Side-chain swaps in a nanobody designed against a response regulator

The target was a two-component system response regulator from Lewinellaceae.

Target sequence: MYTNQILLAEDDTTDAEFFRRALSRLDSPPELVWCKNGVEALEGLATYSETASLPRLAILDIKMPGMSGLEVLEKLKSDARTKDMPVIIMSSSDEPQDIARAYDYGANGYLVKPSRFQDLRELVGSINYFWIKTNRLRPASS

Starting nanobody, numbered sequentially rather than by an antibody scheme: QVQLVESGGGLVQVGGSLRLSCVVSGSSLFHNLVGWYRQAPGKRREMVADIYYDGDADYAGSVKGRFTISRDNAKKTSYLQMNNVKPEDTGVYYCRLSGIPPYWGQGTQVTVSS

Computed backbone of the complex, before any changes:
């Protein structure tokens, strides 16, 4: 049902590479599947309809060209196949209204992007510890 | 419809060289990790090498110094240069593109003969 993967929707190549590098330093890390925009994220997940597989976690930036992370989030949480997959937002915005909108659309968490790699490394470690190592996903219905 | 097509396999003498190619079509995810795996008869499929979009690469210990993975991002193609091949390098070589789930090619046979 769930693969040992994180889907990251992030249009900034530098941010995506920093996330990858931080993740690769962990013990037995999940594989990162990087999508440059919301359309790629939905297309990548659409192939799952034929295989019934989902990543253990999706991480979405809000501001992306074309389809925003909030639009992706809304689509994922309204679809019976994906609504139980954890989806967290990772955004440079710490504004209460942005946080509130994400939760209104069903976000499972909201993280503010750190600007320094050292802080990102710590955050990625925490994401892995909770969402990948500790959290228990809803079992797939057959 | 994502397709990965390997080529360049065949018969090679011990100590010789061979270059494998993998052309990826139909995927917006080619910027992700590309890798080469191999499977000998009666053995599990094992990682040989993988390479990130920026060229950062990793290798299995058994092929370090002998094999080189590369990628041409404009051509959506990955290469595996196999030098100083050994009998234990015999097997079916598969191209893999990271995805959810990962994409696999059909494989290309490499046979190392003395």
């Amino acid at each position: 049902m769930y693969t040992n993967q994180i889907l990251l929707a992030e249009d900034d190549t530098t941010d995506a590479e920093f996330f990858r590098r931080a993740l690769s330093r962990l013990d037995s890390p999940p594989e990162l599947v990087w999508c440059k925009n919301g359309v790629e994220a939905l297309e990548g997940l659409a192939t799952y309809s034929e295989t019934a597989s989902l990543p253990r976690l999706a991480i979405l930036d809000i501001k992306m060209p074309g389809m925003s992370g909030l639009e992706v989030l809304e689509k994922l949480k309204s679809d019976a196949r994906t609504k139980d997959m954890p989806v967290i937002i990772m955004s440079s915005s710490d504004e209460p209204q942005d946080i509130a909108r994400a939760y209104d659309y069903g976000a499972n968490g909201y993280l503010v992007k750190p600007s320094r790699f050292q802080d990102l490394r710590e955050l990625v470690g925490s994401i892995n510890y909770f969402w990948i190592k500790t959290n228990r996903l809803r079992p797939a219905s057959s | 419809q994502v397709q990965l097509v390997e080529s360049g396999g065949g018969l090679v003498q011990v100590g010789g060289s061979l270059r494998l190619s993998c052309v990826v079509s139909g995927s917006s995810l080619f910027h992700n990790l590309v890798g080469w795996y191999r499977q000998a008869p009666g053995k599990r499929r094992e990682m040989v090498a993988d390479i990130y979009y920026d060229g950062d690469a990793d290798y299995a210990g058994s092929v370090k110094g002998r094999f080189t993975i590369s990628r041409d991002n404009a051509k959506k193609t990955s290469y595996l240069q196999m030098n100083n091949v050994k009998p234990e390098d015999t097997g079916v070589y598969y191209c893999r593109l990271s995805g959810i789930p990962p994409y696999w090619g059909q494989g290309t046979q490499v046979t190392v003969s003395s």

All structures and effects on binding were computed predictions, not measurements.

(1) The first variant changed binder serine 98, in CDR3, to alanine. The serine had formed a hydrogen bond with target Glu31. This binder was predicted to bind more strongly than the starting nanobody and became the working design. Ala98 only grazed Glu31, and binder Pro101 lost its contact with target Tyr48. The contacts did not explain the gain, although a methyl group may have been easier to bury here than a hydroxyl, which must shed its water.

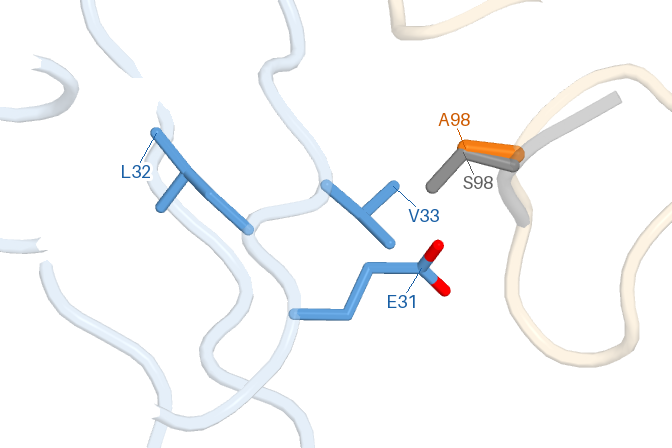
Serine 98 to alanine, with the old side chain in gray, the new one in orange, and target Glu31, Leu32 and Val33 in blue. In every panel, a dashed line is a polar contact in that particular model; the description keeps to bonds found in a majority of the models.

(2) Binder tyrosine 53, a CDR2 residue in marginal contact with target Glu17, was changed to methionine. According to the prediction, this variant bound better than the working design, and the swap was carried forward. Met53 lay against Trp34 on a target strand. Its flexible, nonpolar side chain probably suited the indole ring, adding packing that the tyrosine had not supplied.

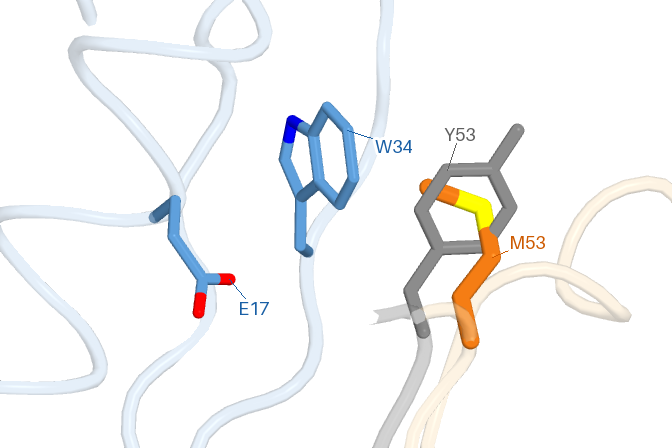
Tyrosine 53 to methionine, with target Glu17 and Trp34.

(3) In CDR3, binder proline 101, which by now rested on target Ser53, was changed to histidine. Predicted affinity worsened, and the proline stayed. His101 packed against target Tyr48, and binder Ser28 gained a hydrogen bond to target Glu40. Binder Ile100 picked up target Gly44 and Leu45 but lost Leu54, suggesting that without the rigid proline the loop settled into a less favorable position.

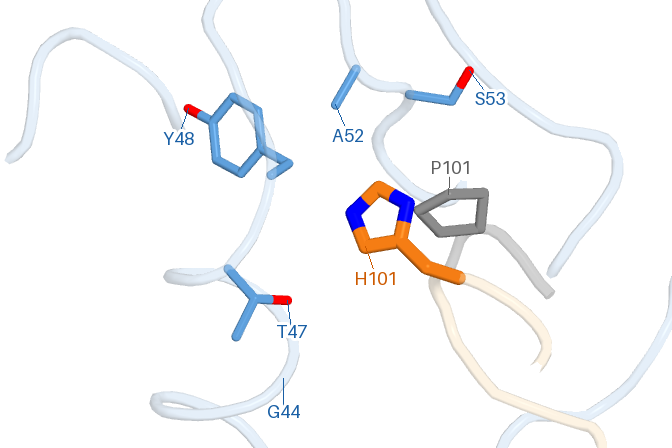
Proline 101 to histidine, with target Gly44, Tyr48 and Ser53.

(4) Binder serine 28 to threonine was evaluated in CDR1, where the serine lay against target Glu40. This binder was expected to bind about as strongly as the working design, and the swap was not adopted. Thr28 kept the Glu40 contact, while binder Ile100 gained one with target Ser53. The extra methyl group apparently offered little beside a charged helix residue.

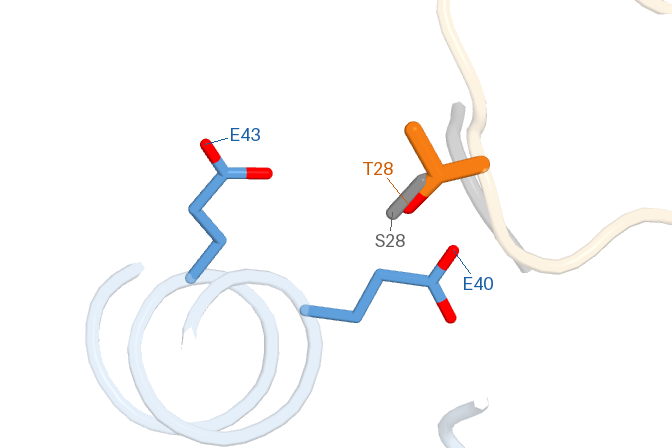
Serine 28 to threonine, with target Glu40 and Glu43.

(5) Binder serine 28, still against target Glu40, was next changed to asparagine. In the prediction, this variant bound much like the working design, which retained serine. Asn28 also rested on Glu40, so the position seemed to accept small polar side chains with little preference among them.

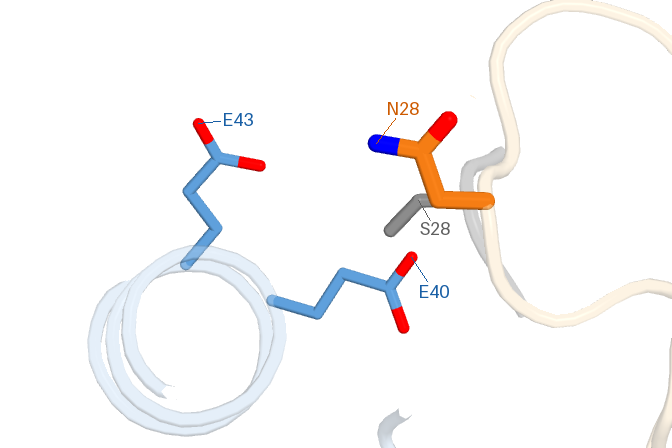
Serine 28 to asparagine, with target Glu40 and Glu43.

(6) Binder aspartate 54, in CDR2, was changed to leucine. The aspartate had formed a salt bridge with target Arg20 while sitting near the like charge of target Glu17. Computed affinity fell, and the swap was dropped. Leu54 packed against Glu17, but the salt bridge was gone and binder Asp56 now lay close to that glutamate. The swap probably gave up a useful ion pair while merely relocating the repulsion.

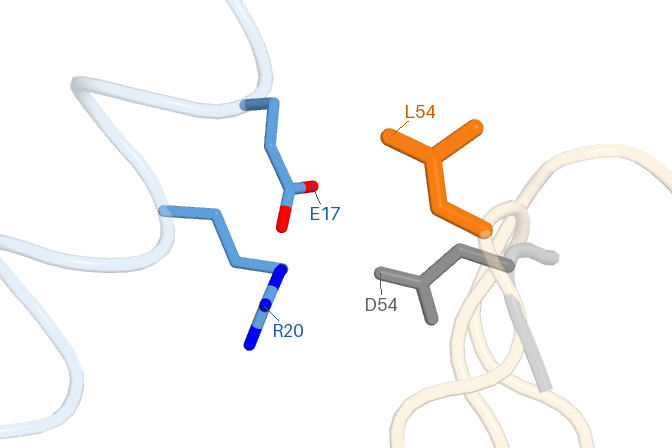
Aspartate 54 to leucine, with target Glu17 and Arg20.

(7) Binder proline 102 to tryptophan was evaluated in CDR3, where the proline only brushed target Gln5 and Glu31. This binder was predicted to bind far more weakly than the working design and was set aside. Trp102 packed against both residues and hydrogen-bonded to Glu31. Binder Pro101 reached target Thr51, but binder Met53 lost target Trp34. Fitting a bulky ring in place of proline may have altered the loop and the seating of the nanobody, at a cost exceeding the local gains.

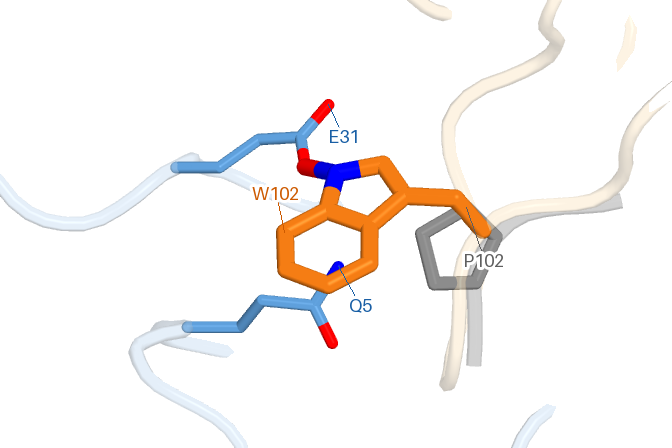
Proline 102 to tryptophan, with target Gln5 and Glu31.

(8) Binder tyrosine 52, a CDR2 residue lying against target Arg20, was changed to glutamine. According to the prediction, the variant bound about as well as the working design, and tyrosine was retained. Gln52 also packed against Arg20, which suggested that a long polar side chain could stand in for the aromatic ring.

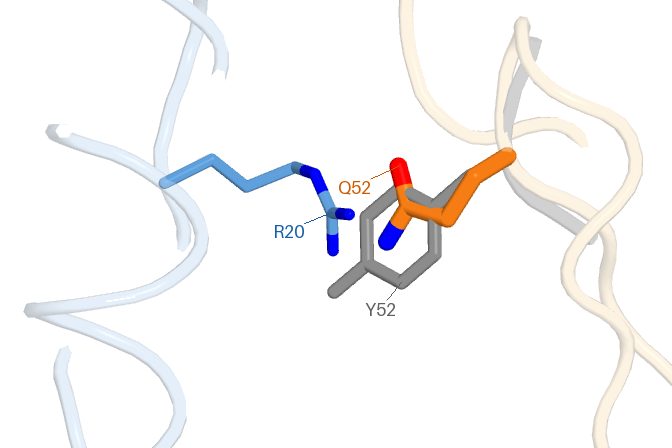
Tyrosine 52 to glutamine, with target Arg20.

(9) Binder asparagine 32, in CDR1, was changed to valine. The asparagine had packed against target Val33 and Trp34 and hydrogen-bonded to the Trp34 backbone. Predicted affinity dropped sharply, and the swap was rejected. The variant could not be placed reliably on the target, leaving its contacts unknown. A likely cause was that valine had no polar side-chain group to pair with the backbone of the target strand.

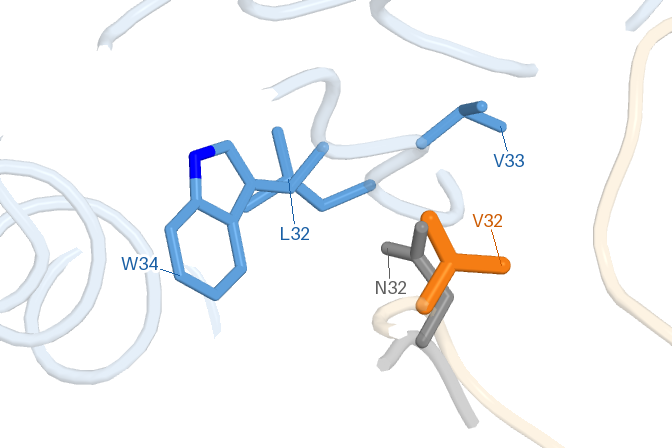
Asparagine 32 to valine, with target Leu32, Val33 and Trp34.

(10) Binder proline 102 to leucine was evaluated next, replacing a residue in faint contact with target Gln5 and Glu31. This binder was modelled as binding more weakly than the working design, so proline remained. Leu102 found no consistent partner, and binder Ile100 lost target Leu54. Together with the tryptophan variant, this suggested that Pro102 mattered for the shape of CDR3 more than for direct contact.

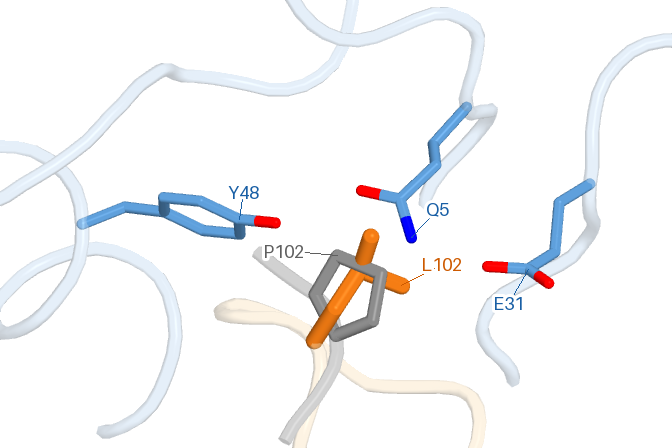
Proline 102 to leucine, with target Gln5, Glu31 and Tyr48.

(11) Two binder swaps were combined: leucine 29 to glycine in CDR1 and glycine 99 to alanine in CDR3. Leu29 had only skimmed target Val33, Trp34, Cys35 and Glu40, while Gly99 made a backbone hydrogen bond to target Gln5. By prediction, the variant bound better than the working design, and both swaps were carried forward. Gly29 had no persistent target contact, Ala99 kept the bond to Gln5, and binder Ser28 went from packing against Glu40 to hydrogen-bonding with it. Glycine may have let CDR1 adjust, or alanine may have stiffened CDR3, but neither swap was tested alone.

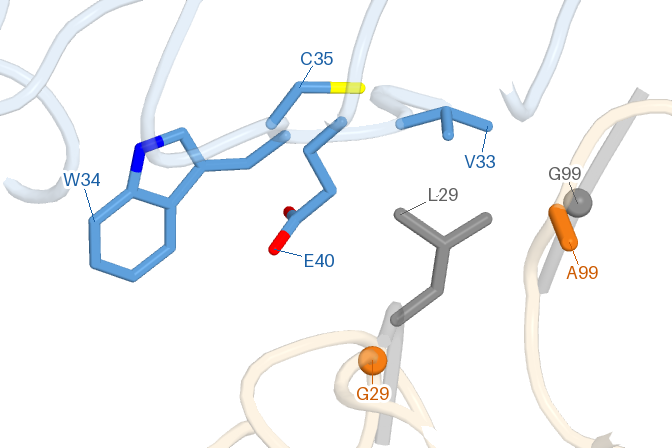
Leucine 29 to glycine and glycine 99 to alanine, with target Val33, Trp34, Cys35 and Glu40.

(12) Binder isoleucine 100, in CDR3, was changed to valine. The isoleucine had sat against a nonpolar patch formed by target Leu7, Val33, Leu54 and Pro55. Computed affinity worsened, and isoleucine was kept. Val100 no longer reached Leu7, though it held the other contacts. Being one carbon smaller, it probably covered the patch less completely.

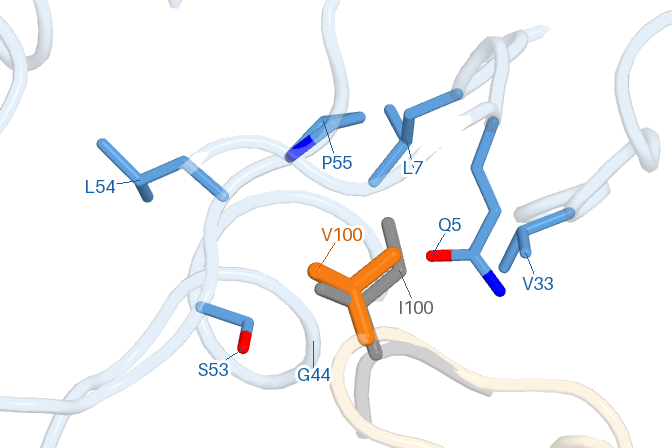
Isoleucine 100 to valine, with target Leu7, Val33, Leu54 and Pro55.

(13) Binder serine 28 to tyrosine and tyrosine 52 to asparagine were evaluated together. Ser28 had hydrogen-bonded to target Glu40, and Tyr52 had rested on target Arg20. This binder was expected to bind much more weakly than the working design, and neither swap was kept. Tyr28 lay against Glu40 without the hydrogen bond, and Asn52 scarcely reached Arg20. Excess bulk at binder position 28, insufficient length at 52, or both could have been responsible.

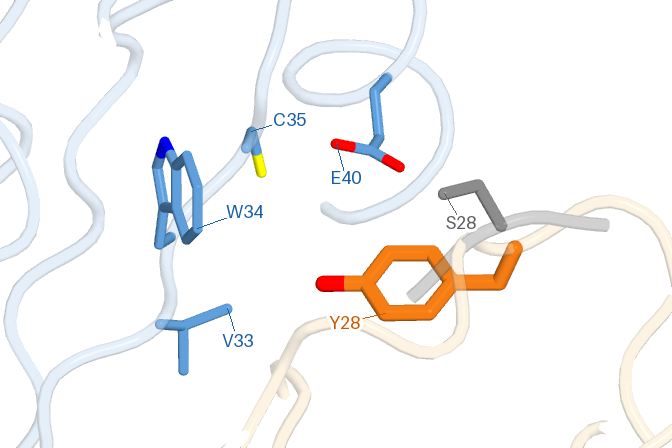
Serine 28 to tyrosine, with target Val33, Trp34, Cys35 and Glu40.

(14) Within CDR3, binder alanine 99 to leucine was paired with proline 101 to arginine. Ala99 had made the backbone hydrogen bond to target Gln5, whereas Pro101 by this stage had no stable target contact. According to the prediction, the variant bound far worse than the working design, and it was discarded. Leu99 kept the backbone bond, and Arg101 formed a salt bridge with target Glu50 and packed against target Thr51. Binder Ile100 gained target Gly44 and Leu45, as it had in variant 3. That resemblance hinted at an unfavorable loop shift, though the loss could not be assigned to either swap.

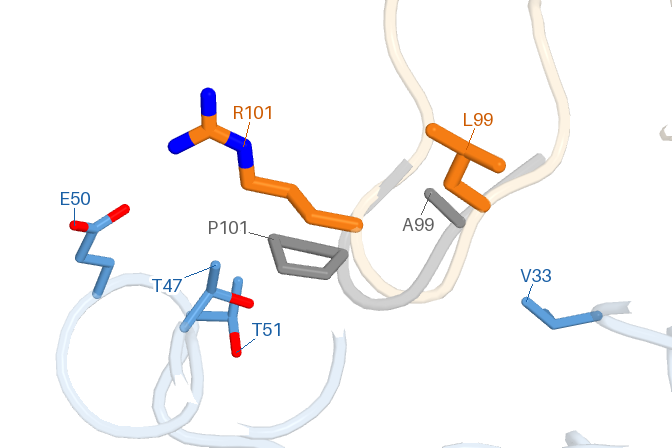
Alanine 99 to leucine and proline 101 to arginine, with target Val33, Thr47, Glu50 and Thr51.

(15) Binder alanine 98, which now packed against target Glu31, was changed to histidine. Predicted affinity fell steeply, and alanine stayed. No dependable arrangement of the complex emerged, so new contacts could not be assigned. The imidazole ring was plausibly too large for the space between CDR3 and the target strand.

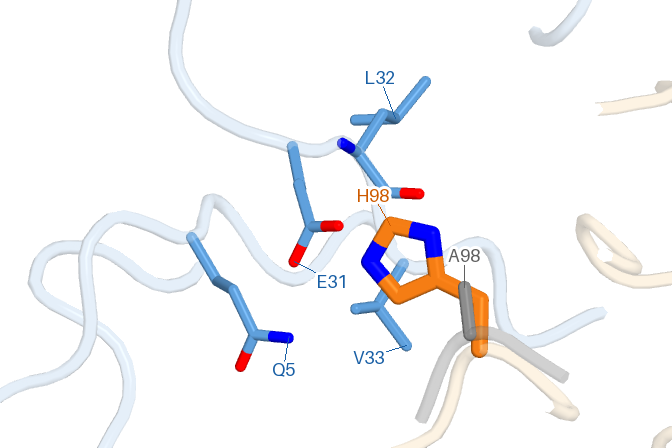
Alanine 98 to histidine, with target Gln5, Glu31, Leu32 and Val33.

(16) Binder alanine 98 to serine was then evaluated at the same contact with target Glu31, reversing the first swap. This binder was predicted to bind more weakly than the working design, which again kept alanine. Ser98 restored the hydrogen bond to Glu31. In agreement with variant 1, that bond apparently did not repay the cost of removing water from the polar groups.

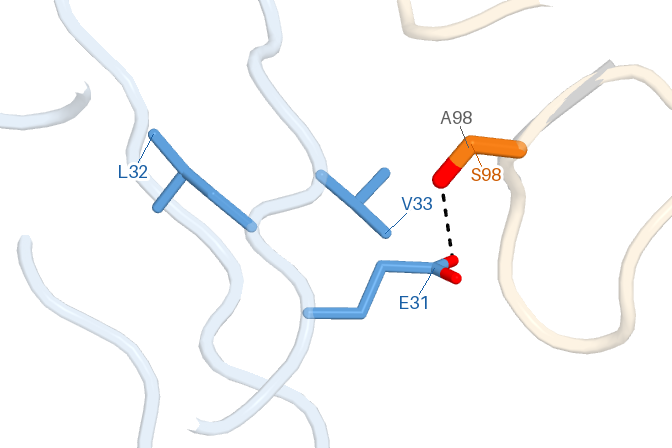
Alanine 98 to serine, with target Glu31, Leu32 and Val33.

(17) Binder asparagine 32, which lay against target Val33 and Trp34 and hydrogen-bonded to the Trp34 backbone, was changed to phenylalanine. In the prediction, this variant bound far worse than the working design, and it was not retained. Its position on the target was too uncertain to interpret. Since both a small and a large nonpolar residue had fared badly here, the hydrogen-bonding amide was probably the important feature.

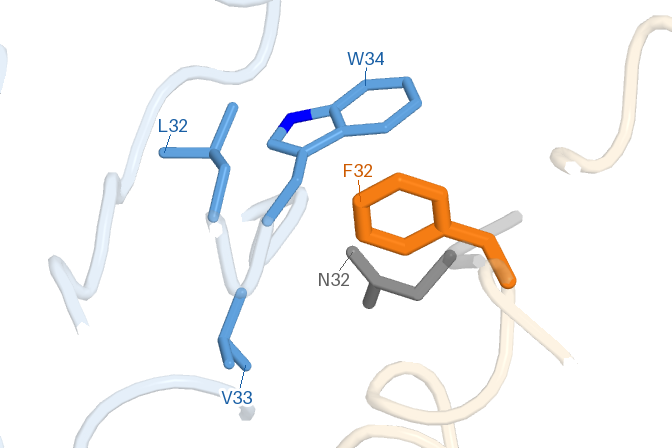
Asparagine 32 to phenylalanine, with target Leu32, Val33 and Trp34.

The best design overall was variant 11, carrying leucine 29 to glycine, tyrosine 53 to methionine, serine 98 to alanine and glycine 99 to alanine. It was predicted to bind far better than the starting nanobody, with moderate confidence in the modelled interface.

Final sequence: QVQLVESGGGLVQVGGSLRLSCVVSGSSGFHNLVGWYRQAPGKRREMVADIYMDGDADYAGSVKGRFTISRDNAKKTSYLQMNNVKPEDTGVYYCRLAAIPPYWGQGTQVTVSS

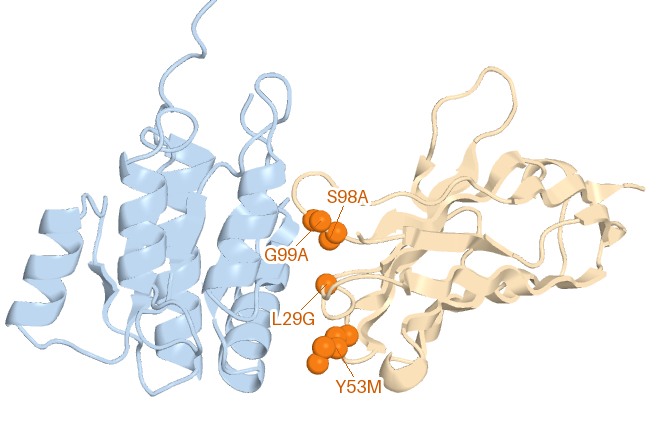
The final complex, with the target in pale blue, the binder in pale orange and the side chains that differ from the start as orange spheres.

Overall, the predictions favored a binder anchored on the target strand from Glu31 to Trp34. Binder His31 and Asn32 hydrogen-bonded to the backbone of target Trp34, with binder Met53 packed against that residue. Target Glu31 was best met by a small nonpolar alanine at binder position 98, alongside a salt bridge from binder Arg96. The target patch of Leu7, Val33, Leu54 and Pro55 favored the full reach of binder Ile100. On the target helix, Arg20 paired with the acidic binder residues Asp54 and Asp56, and Asp54 also reached target Arg21. Binder position 52 accepted tyrosine or glutamine, position 28 tolerated small polar residues, and binder Gly29 and Ala99 were favored as a pair.

The predictions disfavored nonpolar replacements for binder Asn32 or Asp54, a hydroxyl or a bulky ring at position 98, a shorter side chain at 100, and replacement of the prolines at 101 and 102. Added contacts around CDR3 did not by themselves improve predicted binding, which appeared to depend more on preserving the fit of the loop.